Side-chain swaps in a minibinder against a DUF1801 domain-containing protein

The target is a DUF1801 domain-containing protein from Myxococcia.

Target sequence: MGLPGAPVVTPEALFYSFPEPVPGLCWSLRDLVLEQAPDAVERVRPGWRLLGFELRQYFCGIAPQRDHVRLLFERGAELDDPGGQLRGMGTQVRYLRFDLPEDVDPAQVQHFLALAIALQA

Starting minibinder: MRRRLSKEERRELDRVMFKLQGGYISEYTEYILDKAERGEELTEEEKASIRAYVEEAKDEVPKFGDKEYLLRQLEVLMSYAQ

Backbone model:
Amino acid sequence: MGLPGAPVVTPEALFYSFPEPVPGLCWSLRDLVLEQAPDAVERVRPGWRLLGFELRQYFCGIAPQRDHVRLLFERGAELDDPGGQLRGMGTQVRYLRFDLPEDVDPAQVQHFLALAIALQA
Amino acid sequence: MRRRLSKEERRELDRVMFKLQGGYISEYTEYILDKAERGEELTEEEKASIRAYVEEAKDEVPKFGDKEYLLRQLEVLMSYAQ
Repeated sequence: MGLPGAPVVTPEALFYSFPEPVPGLCWSLRDLVLEQAPDAVERVRPGWRLLGFELRQYFCGIAPQRDHVRLLFERGAELDDPGGQLRGMGTQVRYLRFDLPEDVDPAQVQHFLALAIALQA
Repeated sequence: MRRRLSKEERRELDRVMFKLQGGYISEYTEYILDKAERGEELTEEEKASIRAYVEEAKDEVPKFGDKEYLLRQLEVLMSYAQ
């Protein structure tokens, strides 16, 4: 039971904050994360507006935006990225950007997920 | 009645929020701050989002040396959720 005025945000409510293709992208990315990290705990962060995934700690998140979705890597600056595929200007967070379902390359996503999961060891 | 968020206050909040989140700010949060700059009344859902944000952000504050300044900026943000 939530307090008056407090948001109650499920993955569904978060993903449907914006119209398609945003929810579909979110579901596809969630499937990929859970396939690769089946023991990850999902936690919606209503203030930051993301679905976080935790192993030892929070390591990646799905962040819907108005017209795209970001797959965030909490320690993204530590991930080996010689091809410059990750975006982000912050000190630690990096992300992949997906505008359309066709932009989701499972091999790319799996690659960076594997690197991020390895940091959880 | 809440006063408008000034351009200077917005720039400081953006900088602080980007720092506290490690380099990420949601477009939903940006939209709320846009409303505050225009002097528009926030909905109860938008206010609740600010409260959740401040709660989450406070967990990050101890990682930084400018803790008092960061907390003051979170108070500015929280003032729009009263």

All structures and binding changes described here are computational predictions, not measurements.

Round 1. L20Y + Y28F + E44Q ranks far below the starting design. Binder F28 still rests against target R49, as the tyrosine does, while binder positions 20 and 44 make marginal contact at most. Elsewhere, binder F18 loses target M89, and binder E60 gains a salt bridge to target R45. These modest shifts do not single out a cause, and the start remains the running best.

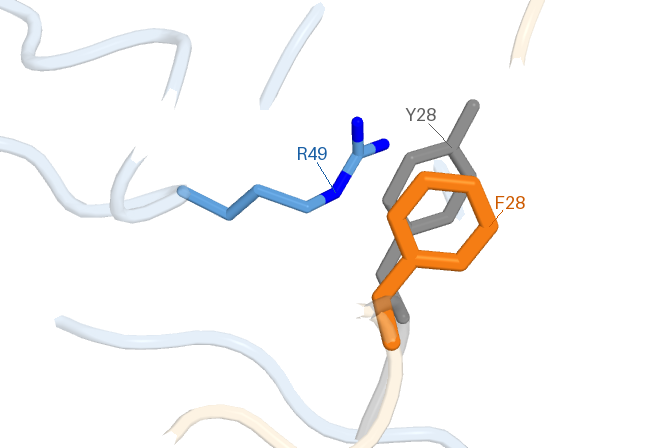
Y28F beside target R49, with the old side chain in gray, the new one in orange and the target in blue. Dashes in these pictures mark polar contacts in a single prediction; the text goes by what most predictions agree on, which may be fewer bonds.

Round 2. With S49I + Y53P, predicted affinity falls sharply. In the running best, binder Y53 lies against target G47 and W48, and binder S49 grazes the same region. The variant cannot be placed reliably. Proline removes the aromatic ring and probably distorts helix 3, although the isoleucine may also contribute.

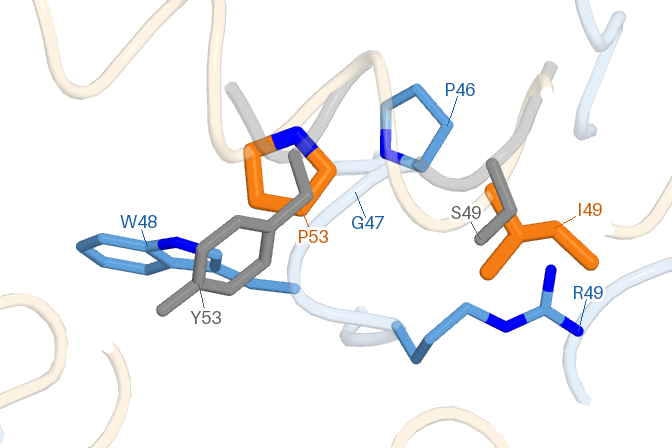
S49I + Y53P laid onto the earlier design's pose, with target P46, G47, W48 and R49.

Round 3. E44A leaves predicted binding essentially unchanged. Glutamate and alanine both only brush target G5 from helix 3, which suggests that this side chain contributes little. Binder E60 loses contact with target W48 at no evident cost. The swap is not kept.

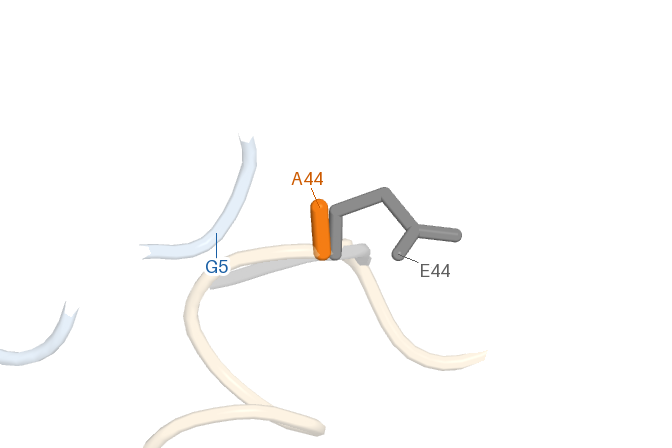
E44A beside target G5.

Round 4. F18W + S26R is predicted to be very harmful. Before the swaps, binder F18 in helix 1 meets target M89 and G90, and binder loop residue S26 meets target R49. Afterwards there is no dependable bound model. The new arginine may repel target R49, or the tryptophan may be too bulky, but their effects are not separated.

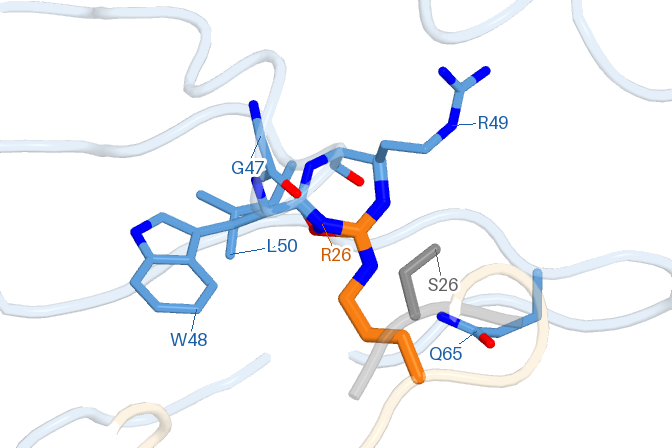
S26R with target G47, W48, R49, L50 and Q65.

Round 5. R3E + Y53F ranks higher and becomes the running best. Binder position 3 has no stable target contact in either form. Binder F53 keeps the packing against target G47 and W48, so the hydroxyl appears dispensable. Binder G22 gains a backbone hydrogen bond to target Q92, while binder Y24 loses its contacts with target W48 and L50. Neither swap can be credited alone.

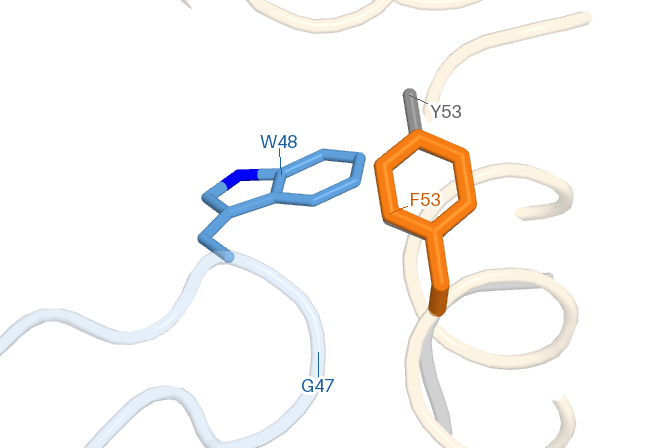
Y53F against target G47 and W48.

Round 6. Y31R reduces predicted binding and is dropped. Binder Y31, in helix 2, has no lasting contact with the target, whereas the arginine sits near target R66, and binder A48 loses target G5. Repulsion between the arginines is possible in this variant, though proximity alone does not establish it as the cause.

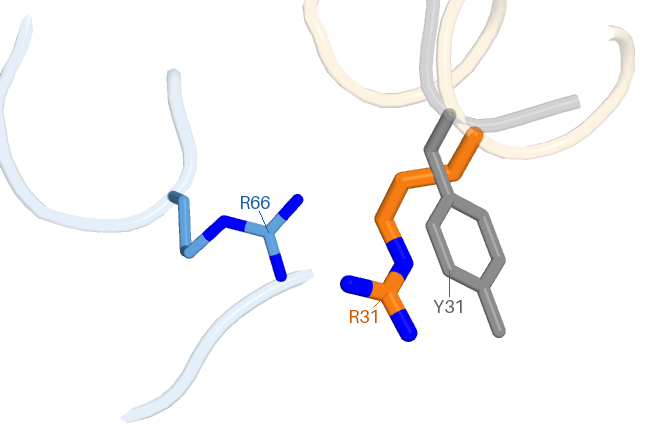
Y31R near target R66.

Round 7. Y28E + Y31R ranks much lower than the running best. Binder Y28 lies against target F18 and R49; the glutamate keeps only the latter contact and adds a salt bridge to target R66, which binder R31 also approaches. Binder E27 gains a salt bridge to target R70 but loses its hydrogen bond to the target R66 backbone, and binder F18 and Y24 each lose some packing. New salt bridges evidently do not guarantee a gain.

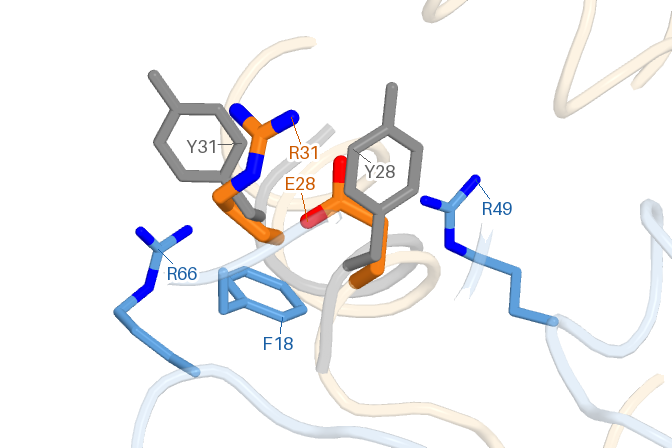
Y28E + Y31R with target F18, R49 and R66.

Round 8. Predicted affinity falls steeply with G23I + Y24L + R51N. Binder loop residue Y24 ordinarily contacts target A63 and L72 and hydrogen-bonds to target Q65, while binder G23 and R51 hardly reach the target. No convincing complex emerges for the variant. Leucine cannot make that side-chain hydrogen bond, and isoleucine may restrict a loop that needs glycine, but no single swap is shown to be responsible.

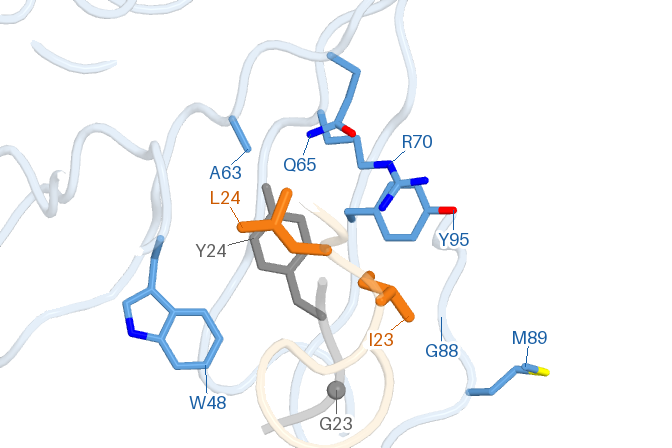
G23I and Y24L with target W48, A63, Q65, R70, G88, M89 and Y95.

Round 9. Y31R + S79G is predicted to be harmful and is not kept. Binder R31 now touches target F18, and binder position 79, in helix 4, stays out of the interface. As in round 6, binder A48 loses target G5. The decline recurs without a close approach to target R66, so repulsion is an incomplete explanation for Y31R.

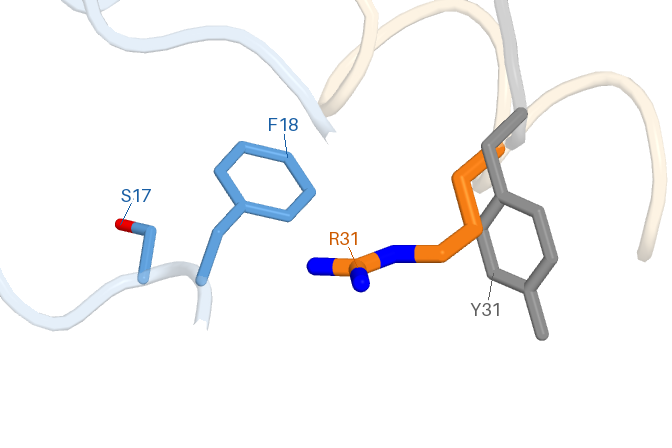
Y31R with target S17 and F18.

Round 10. D14R + Y28E + Y31R improves predicted binding, and all three swaps are carried forward. Binder E28 retains the tyrosine's contacts with target F18 and R49 and adds a salt bridge to target R66, with binder R31 nearby. Binder Y24 leaves target A63, gaining contact with target V93 and a hydrogen bond to target R70. Only D14R distinguishes this variant from round 7, so it accounts for the reversal in this background. Yet position 14, in helix 1, makes no steady target contact before or after. An indirect effect on charge balance or helix placement is plausible, but the contacts do not settle it.

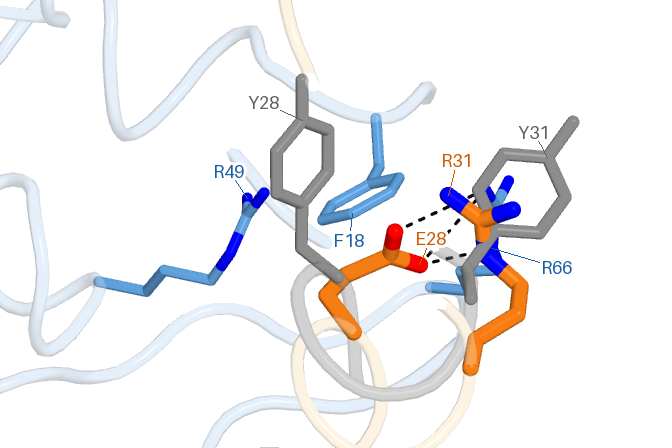
Y28E and Y31R with target F18, R49 and R66.

Round 11. P62D is predicted to be harmless, ranking about level with the running best. Neither proline nor aspartate at this helix 3 position holds a contact with the target, which fits the lack of effect. The proline stays.

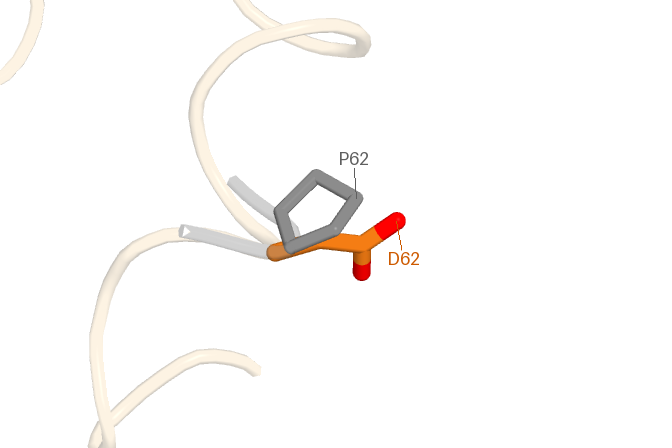
P62D, with no target residue close enough to be drawn.

Round 12. Predicted binding is greatly reduced by Y24H + S26F + E56D. Binder H24 keeps the hydrogen bond to target R70 but loses the one to Q65, and binder F26 gains packing against target W48, L50, A63 and L72. The shorter binder D56 loses the salt bridge to target R45, which passes to binder E60. Binder G22 also loses its backbone bond to target Q92. The added hydrophobic contact apparently fails to offset these losses, though the swaps cannot be weighed separately.

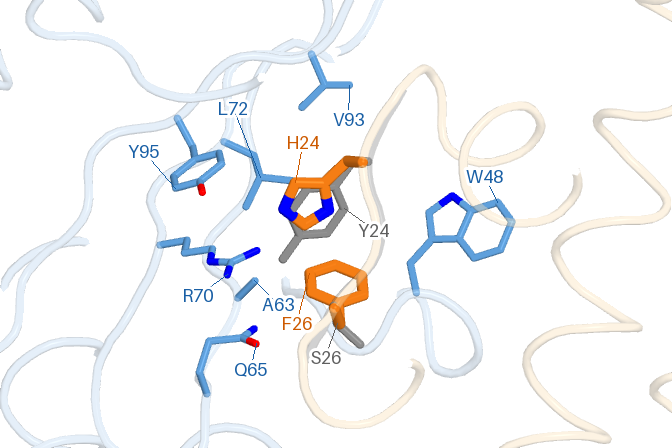
Y24H and S26F with target W48, A63, Q65, R70, L72, V93 and Y95.

Round 13. R31M + E56R + A57V ranks far lower. In the running best, binder E56 pairs with target R45 and hydrogen-bonds to the backbone of target G47 and W48; binder A57 only skims W48, and binder R31 lies near target R66. The variant has no trustworthy bound arrangement. Charge reversal beside target R45 is a likely cause, although the other swaps may share in it.

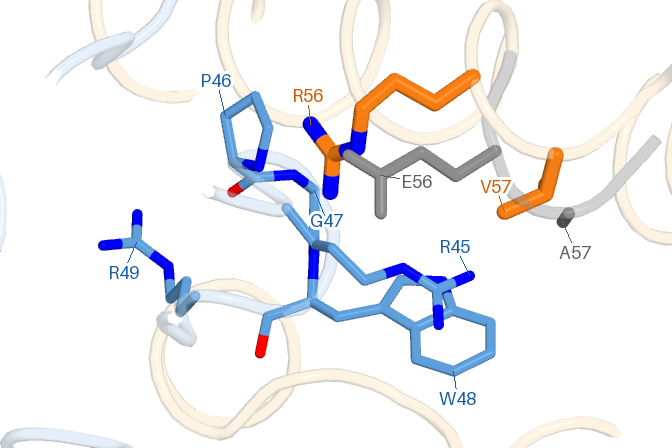
E56R and A57V laid onto the earlier design's pose, with target R45 through R49.

Round 14. With T29Y, predicted affinity rises, giving a new running best. The binder's threonine in helix 2 scarcely reaches target R49, whereas the tyrosine lies against target G47 and R49 and hydrogen-bonds to the G47 backbone. Its long, hydroxyl-tipped side chain appears to span a gap that threonine cannot. Binder E27 gains packing against target R70, while binder E56 gives up its bonds to the target G47 and W48 backbone but keeps its salt bridge.

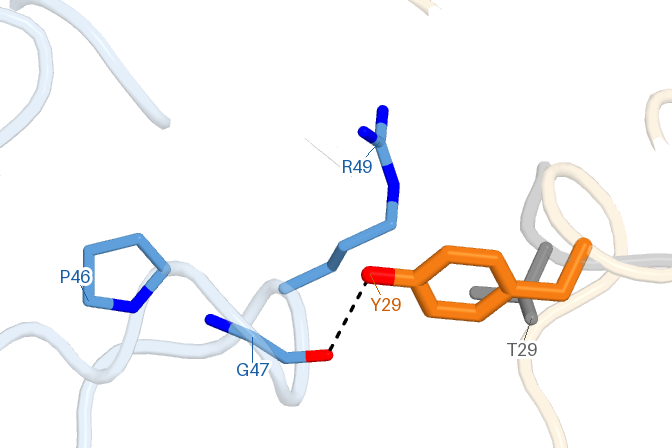
T29Y with target P46, G47 and R49.

Round 15. G22V + Y29H + F53V is predicted to be strongly harmful. Each swap alters an existing contact: binder G22 bonds to the backbone of target Q92 and V93, binder Y29 engages target G47 and R49, and binder F53 meets target W48. The variant's placement is uncertain. Valine may crowd the backbone pairing at 22, and the smaller side chains at 29 and 53 may fall short of their partners.

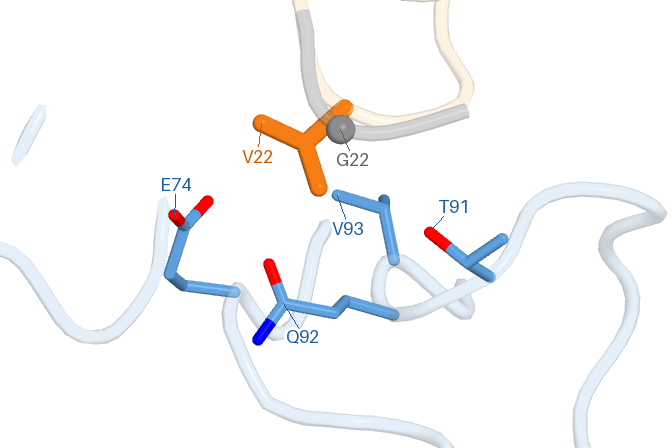
G22V with target E74, T91, Q92 and V93.

Round 16. E56K causes a large fall in predicted affinity and is not kept. Binder E56 forms a salt bridge with target R45, hydrogen-bonds to target W48 and rests against target G47 and W48. With lysine, no reliable complex is modelled. This single swap isolates position 56 and supports the inference that a positive charge is poorly tolerated beside target R45.

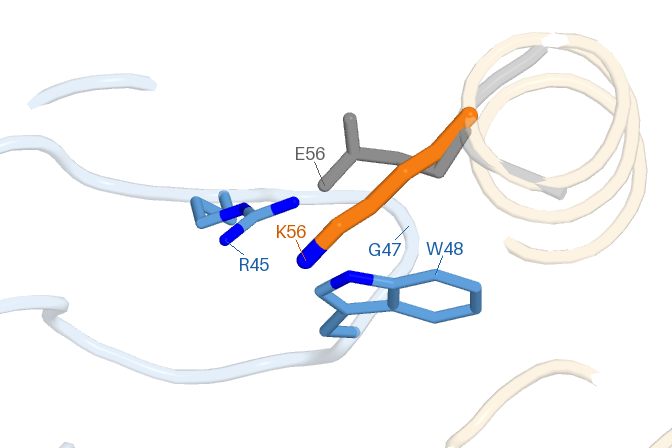
E56K laid onto the earlier design's pose, with target R45, G47 and W48.

The best design overall comes from round 14 and carries R3E + D14R + Y28E + T29Y + Y31R + Y53F. It ranks far higher than the start, and its interface is predicted with confidence.

Final sequence: MRERLSKEERRELRRVMFKLQGGYISEEYERILDKAERGEELTEEEKASIRAFVEEAKDEVPKFGDKEYLLRQLEVLMSYAQ

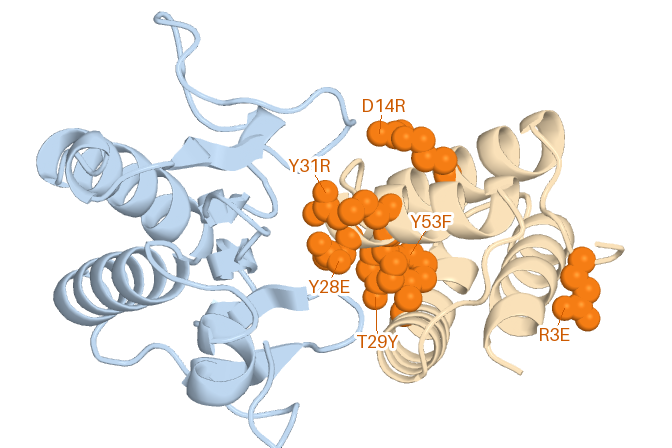
The whole final complex, with the target in pale blue, the binder in pale orange and side chains that differ from the start as orange spheres.

Around target R45 to R49, the predictions favor an acidic side chain flanked by aromatic ones. Binder E56 pairs with target R45, binder F53 lies against target W48, and binder Y29 reaches target G47 and R49. Positions 29 and 56 have the clearest support, because single swaps test both.

On the neighbouring surface, the predictions favor keeping binder G22 for backbone pairing with target Q92 and V93, and binder Y24 for a hydrogen bond to target R70 and packing against target L72, V93 and Y95. Evidence for both comes from combined swaps. Binder glutamates 27 and 28 complement target R70 and R66, respectively, although Y28E + Y31R is favored only together with D14R.

The predictions disfavor a positive charge at binder position 56, and Y31R on its own. With less certainty, they also disfavor proline or valine at 53, branched residues replacing the loop glycines, smaller side chains at 24 and bulky ones at 26.